Biochemist: A tryptophan sits between two cysteine-bearing stretches of loop on our target, an IGFBP N-terminal domain-containing protein from Cyprinidae. Against it we have a 91-residue helical minibinder.

The target sequence is: MLSIPEPIAPEPYNRTQYCQWPCKCPKTPPTCPPGVSLIMDGCDCCRACAKQVGEVCNEKENCDHHCGLYCDYSADKPRYEKGVCA

The starting binder is: PSELMREMEELLEEAEPEDLLELIEWIEKNVKSEKLRRLIERIQEEAKRRGWGNKKYLRKAGRVILKEDREFFEEVKRRLEEIMRRRRENQ

Co-folded model of the target and the binder:
């Protein structure tokens, strides 16, 4: 008896799209707390305060790379659409 | 890529996000050719589907504008320069 593994059904195509065009940004960039970088968001759309250690991140809301942080998606199973800055 | 498009891309990189939005609105109001208007509308539909930033949209639209109406492309470039200068003067 040998069974061929059935193909795993693909994940739904309903992934969250965080980036929306057109970009409608405030006339002034936000004021960030001390030590928090003002960066372009992950959509290359508007300026935003970068996420810090322990904060939730995603393709739009990026971690403060000037502090060496990155978005760790490893706990967001099975979609891996959001992470935590580490 | 042409020298005009390279110059436009440099301006797009320097511009503030607010400058780019104002330019997009100006282009929509000022495009004269119905053929070009329809081409631009197709690019806007793609930008909405894919979630482009304004800079990427303007690079794609700029290439089409340059190909179809060089004189209007130069007006767009001058308008962006004016928007950017005005912002610096108001800071």
């Amino acid at each position: 008896m040998l069974s061929i593994p059935e193909p795993i059904a693909p994940e739904p195509y309903n992934r969250t799209q965080y980036c929306q065009w057109p970009c409608k940004c405030p006339k002034t960039p936000p004021t960030c707390p001390p030590g928090v970088s003002l960066i372009m968001d992950g959509c290359d759309c508007c300026r935003a305060c970068a996420k810090q250690v322990g904060e939730v991140c995603n393709e739009k809301e990026n971690c403060d790379h000037h502090c060496g942080l990155y978005c760790d998606y490893s706990a967001d199973k099975p979609r891996y659409e959001k992470g935590v800055c580490a | 890529p042409s020298e005009l498009m390279r110059e436009m891309e440099e301006l797009l990189e320097e511009a503030e996000p607010e400058d780019l939005l104002e330019l997009i609105e100006w282009i929509e109001k000022n495009v004269k050719s119905e053929k070009l208007r329809r081409l631009i509308e197709r690019i806007q539909e793609e930008a909405k589907r894919r979630g482009w930033g304004n800079k990427k949209y303007l690079r794609k639209a700029g290439r089409v504008i340059l190909k179809e109406d060089r004189e209007f492309f130069e007006e767009v470039k001058r308008r962006l320069e004016e928007i950017m200068r005005r912002r610096r003067e108001n800071q």

How do they meet?

Structural biologist: Every structure and outcome here is computed by a prediction model, not measured at the bench. That tryptophan, target W21, is surrounded by binder I24, Q44, A47, K48, N54 and Y57. The binder also reaches neighboring loop residues and target M40 and R47, both in strands. Each design is compared with the parent sequence, meaning the best so far.

Biochemist: What does the mutation K48→Y do to the binder?

Structural biologist: Predicted binding is weaker. In helix 3, the tyrosine lies against target W21 as the lysine did, but binder I24 loses its contact with that tryptophan. A rigid ring may crowd the site where a flexible chain can adapt.

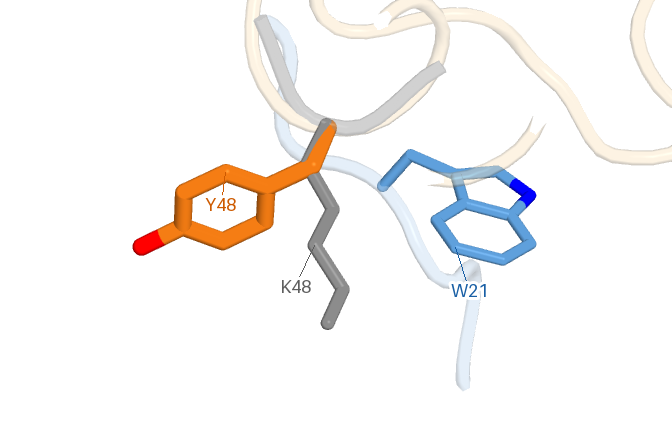
K48→Y beside target W21, with the old side chain gray, the new one orange and the target blue. These views use one predicted model apiece and draw its polar contacts as dashes; only those that persist from model to model count as bonds in the text.

Biochemist: And A47→V, in the same helix?

Structural biologist: That gives far weaker predicted binding. The alanine's methyl group rests against target W21, and with valine the binder can no longer be placed reliably. There is probably little room for a branched side chain.

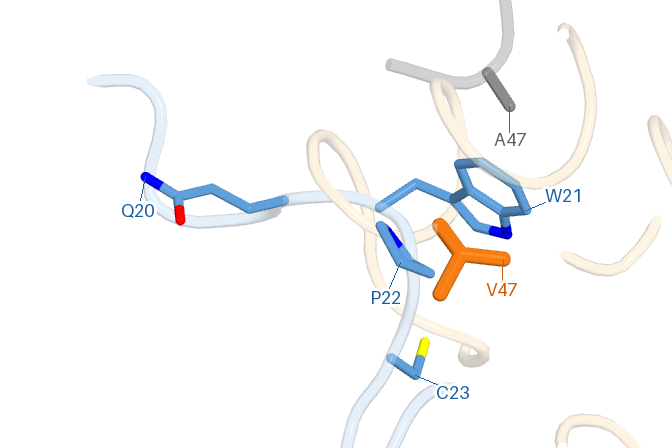
A47→V laid onto the parent's pose, with target Q20, W21, P22 and C23.

Biochemist: How does Y57→F fare, in helix 4?

Structural biologist: Binding is predicted to be much weaker. The tyrosine flanks target W21, while the phenylalanine design has no dependable bound arrangement. Only a hydroxyl is removed, so that group seems to matter, though no hydrogen bond from it to the target is evident.

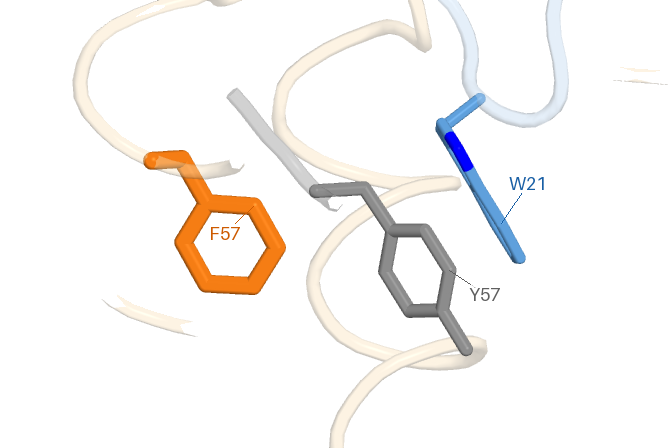
Y57→F overlaid on the parent's pose, next to target W21.

Biochemist: What about the charge reversal E16→R?

Structural biologist: Predicted binding is about the same. This binder loop glutamate forms a salt bridge with target R47, and arginine puts a positive charge near it instead. That would normally be unfavorable, so the contacts don't explain the tolerance. The parent sequence stays.

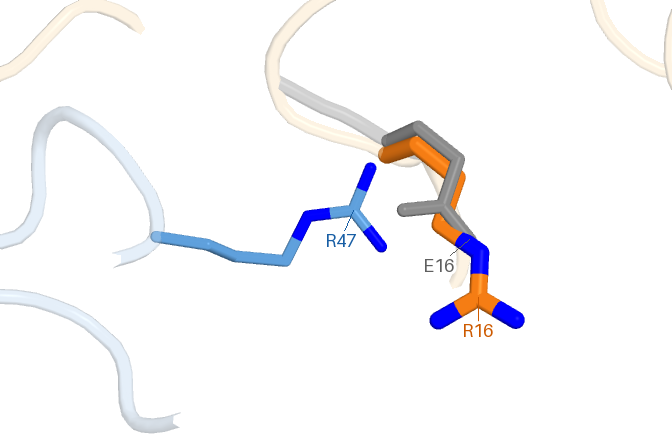
E16→R with target R47.

Biochemist: Take I24→R, in helix 2.

Structural biologist: It weakens predicted binding severely. Isoleucine offers target W21 a nonpolar surface, and with arginine the docking becomes uncertain. A long, charged side chain is presumably hard to accommodate there.

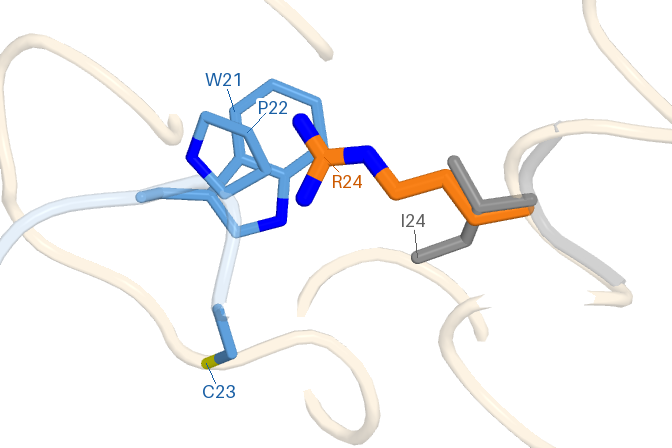
I24→R superimposed on the parent's pose, with target W21, P22 and C23.

Biochemist: What happens with Y57→V?

Structural biologist: The prediction is weaker binding. Valine still touches target W21, but it lacks both the broad ring and the hydroxyl of tyrosine. The contacts don't say why it suffers less than phenylalanine, the closer mimic.

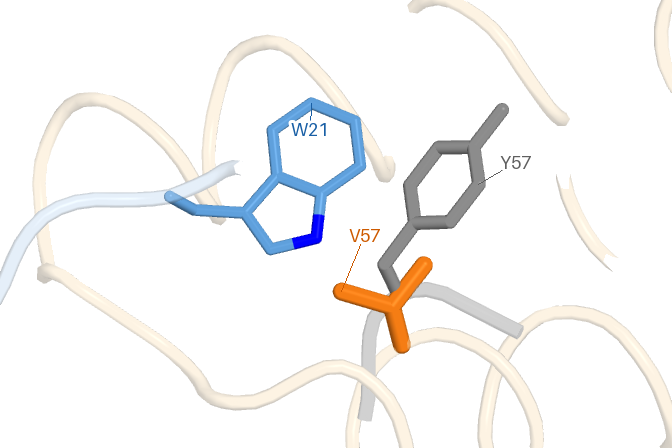
Y57→V alongside target W21.

Biochemist: And R49→L, in helix 3?

Structural biologist: Predicted binding is essentially unchanged. The parent has a backbone hydrogen bond between this position and target Q17, whereas the leucine only grazes that residue. The bond seems to contribute little, and the mutation is not kept.

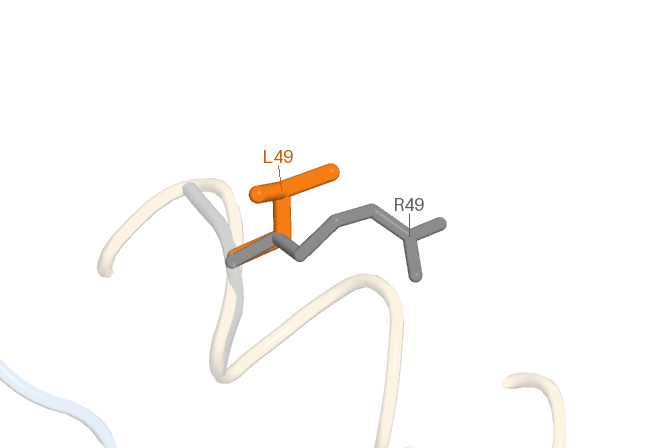
R49→L, with no target residue near enough to be drawn.

Biochemist: How about W52→L, in the loop between helices 3 and 4?

Structural biologist: Much weaker binding is predicted. Binder W52 only brushes target W21 and C23, yet with leucine no trustworthy complex emerges. Such faint contacts don't account for that. Perhaps the large ring braces the binder's own loop.

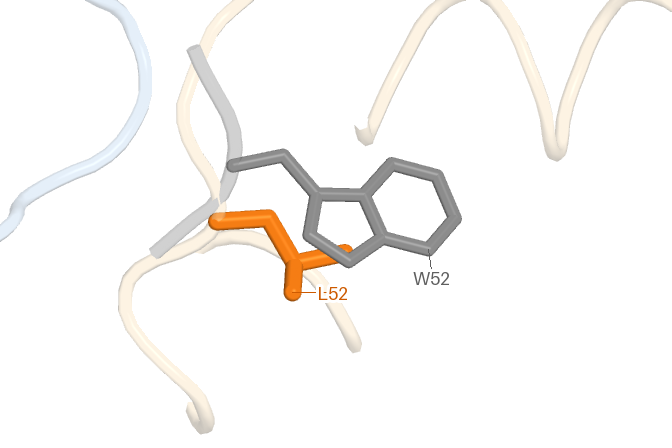
W52→L, with no target residue within drawing distance.

Biochemist: What comes of N54→D, in helix 4?

Structural biologist: Predicted binding is far weaker. The asparagine hydrogen-bonds to target W21 and to the backbone of target C23, and also nestles against that cysteine. With aspartate, the binder's position is unresolved. The two are similar in shape, but aspartate loses the side chain's ability to donate hydrogen bonds and brings a negative charge near target D44. Either could be responsible.

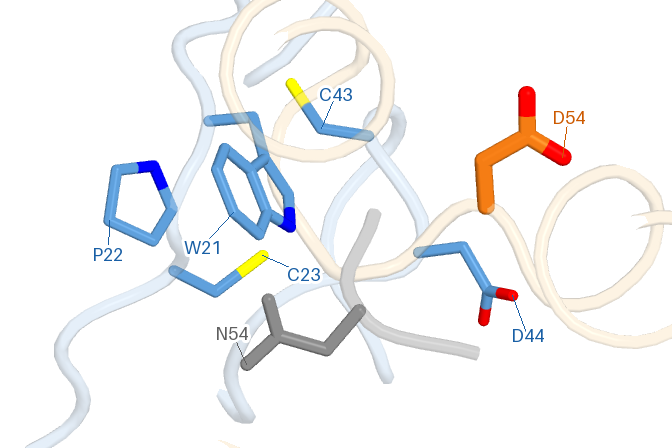
N54→D laid onto the parent's pose, with target W21, P22, C23, C43 and D44.

Biochemist: And A47→S?

Structural biologist: This design has far weaker predicted binding. The alanine's snug contact with target W21 again gives way to an uncertain placement. Serine adds just a hydroxyl, so taken with valine, it suggests a spot that needs something both tiny and nonpolar.

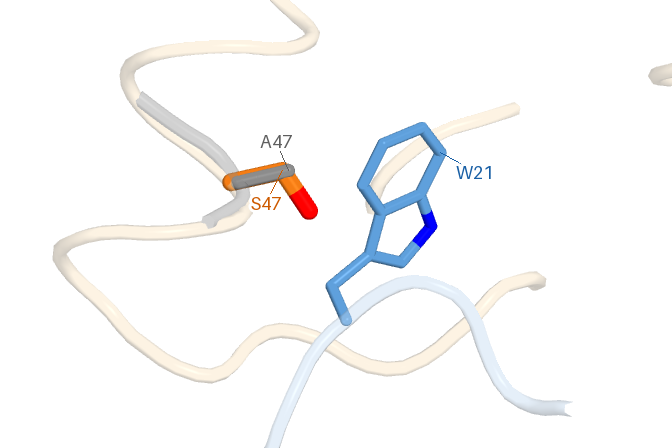
A47→S overlaid on the parent's pose, beside target W21.

Biochemist: What does E18→L do, in helix 2?

Structural biologist: It leaves predicted binding about level. The glutamate skims target P26, K27 and P29, while leucine settles against K27, whose side chain has a nonpolar stem. That contact is apparently not enough, and the parent sequence stands.

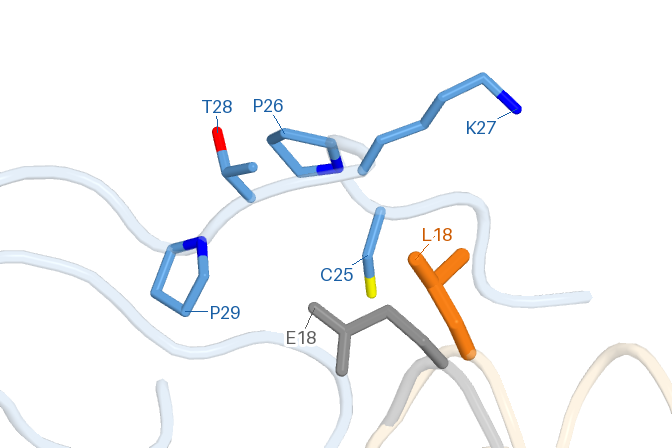
E18→L facing target C25, P26, K27, T28 and P29.

Biochemist: And E18→Y?

Structural biologist: Predicted binding is stronger. Where glutamate made only glancing contact, tyrosine lies against both target P26 and K27. Aromatic rings pair well with proline rings and lysine stems, which may explain its advantage over leucine. Binder R87, in helix 5, also gains a hydrogen bond to the backbone of target K27. This becomes the parent sequence.

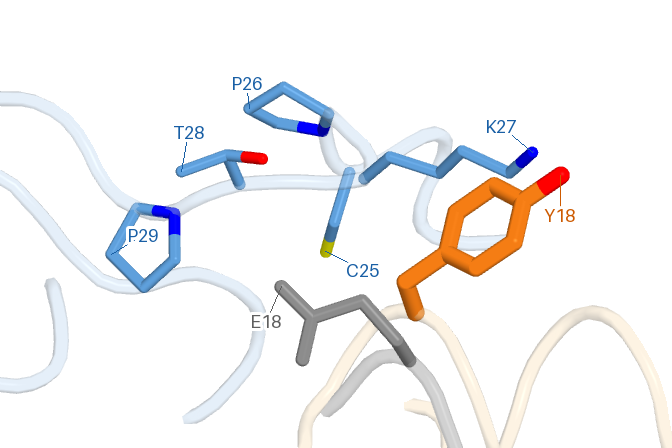
E18→Y with the target stretch from C25 to P29.

Biochemist: How does Y57→L do on that parent?

Structural biologist: Binding comes out far weaker in the prediction. Tyrosine's contact with target W21 is replaced by no reliable binding geometry at all. Phenylalanine, valine and leucine are all hydrophobic, so that property alone appears insufficient here.

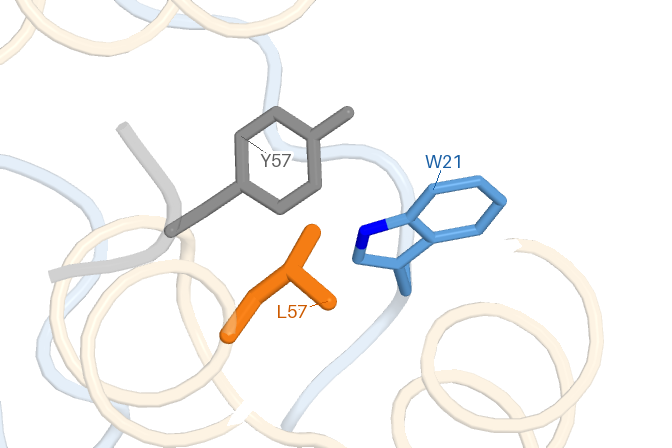
Y57→L near target W21.

Biochemist: What about K55→R, in helix 4?

Structural biologist: The mutation strengthens predicted binding. Both residues form a salt bridge with target D44, so the partner is unchanged. Arginine's flat guanidinium group can offer a carboxylate two hydrogen bonds at once, which may improve the fit. The parent sequence now carries E18→Y + K55→R.

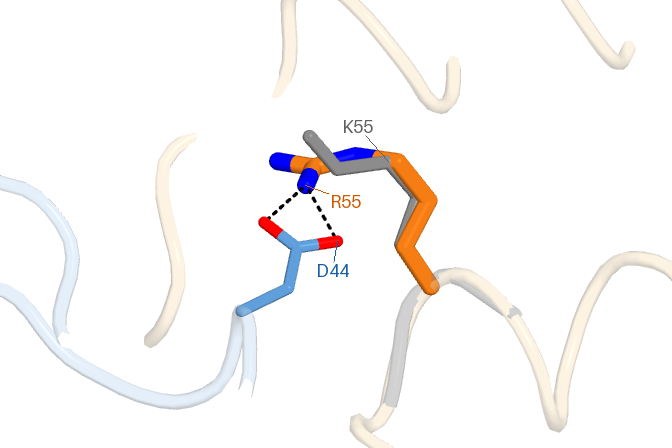
K55→R opposite target D44.

Biochemist: And I24→P?

Structural biologist: Weaker binding is predicted. Proline still meets target W21, but nearby contacts rearrange. Binder Y18 leaves target P26 and picks up C25, T28 and P29. Binder P17 loses target C25, and binder L21 loses the contact it has with target K24 in the parent. Proline cannot donate a backbone hydrogen bond, so it may distort helix 2, which carries all these binder residues.

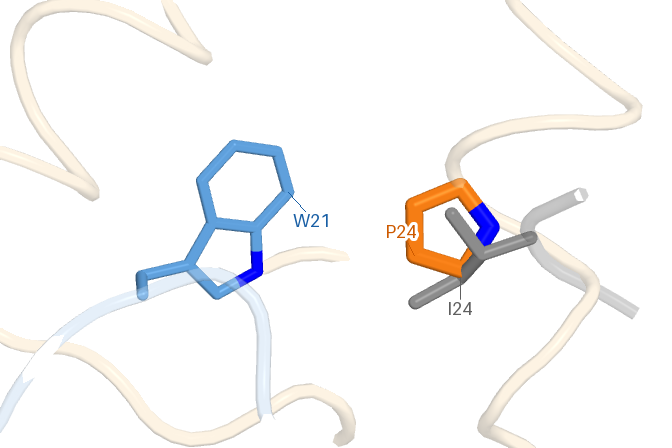
I24→P next to target W21.

Biochemist: Where does E16→S leave us?

Structural biologist: With much weaker predicted binding. The salt bridge to target R47 disappears, and serine finds no lasting partner on the target. Since arginine was tolerated in the earlier parent, charge alone is an unlikely explanation. A long side chain may be what counts, or serine may alter the binder's loop.

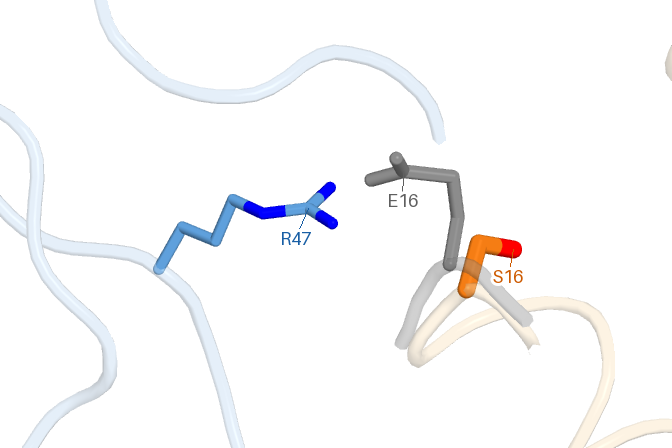
E16→S with target R47.

Biochemist: What does the reversion Y18→E do?

Structural biologist: It makes predicted binding weaker. Glutamate keeps contact with target K27 but not P26. Binder P17 also parts from target C25 and C46, and binder L21 from target K24. Even with R55 present, the tyrosine seems to help seat this part of helix 2.

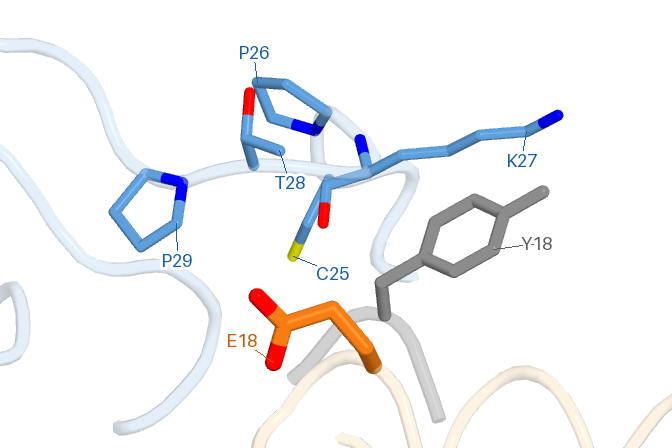
Y18→E beside target C25, P26, K27, T28 and P29.

Biochemist: And Y18→R?

Structural biologist: Predicted binding is much weaker. Instead of covering target P26 and K27 as tyrosine does, arginine scarcely reaches K27. Binder P17 loses target C46, and binder I24 loses target W21. Repulsion from the target's lysine could explain why this fares worse than glutamate.

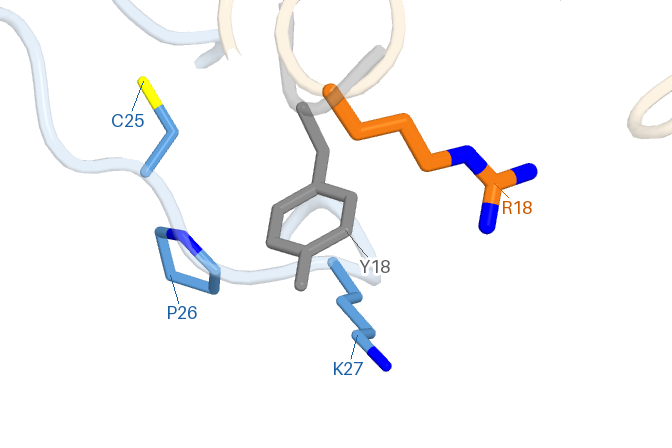
Y18→R with target C25, P26 and K27.

Biochemist: Which design is best overall?

Structural biologist: The one with E18→Y + K55→R. Its predicted binding is far stronger than that of the starting binder, and its interface is modelled with confidence.

Its sequence is: PSELMREMEELLEEAEPYDLLELIEWIEKNVKSEKLRRLIERIQEEAKRRGWGNRKYLRKAGRVILKEDREFFEEVKRRLEEIMRRRRENQ

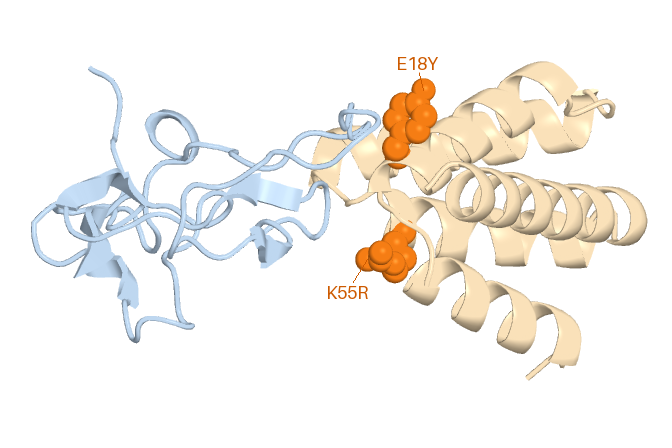
The final complex, with the target pale blue, the binder pale orange and the mutated side chains Y18 and R55 as orange spheres.

Biochemist: So what does this target want from a binder?

Structural biologist: The predictions favor a close-fitting pocket around target W21. On the binder, that means a tiny nonpolar residue at 47, isoleucine at 24, a flexible lysine at 48 and tyrosine at 57. Asparagine at 54 supplies hydrogen bonds to target W21 and C23, and W52 is worth keeping despite its slight contact. Binder Q44 lines the pocket too, but is never varied.

Beyond the pocket, they favor tyrosine at binder position 18 against target P26 and K27, and arginine at 55 for target D44. Position 16 accepts a long side chain of either charge, and 49 tolerates leucine. Binder P17 against target C25, M40 and C46, binder L21 against target K24, and binder R87 at the backbone of target K27 complete the interface, though their side chains are untested.

The binder changes they disfavor are added bulk or polarity at 47, tyrosine at 48, arginine or proline at 24, leucine at 52, aspartate at 54, purely hydrophobic replacements at 57, serine at 16, and charged residues in place of Y18, especially arginine.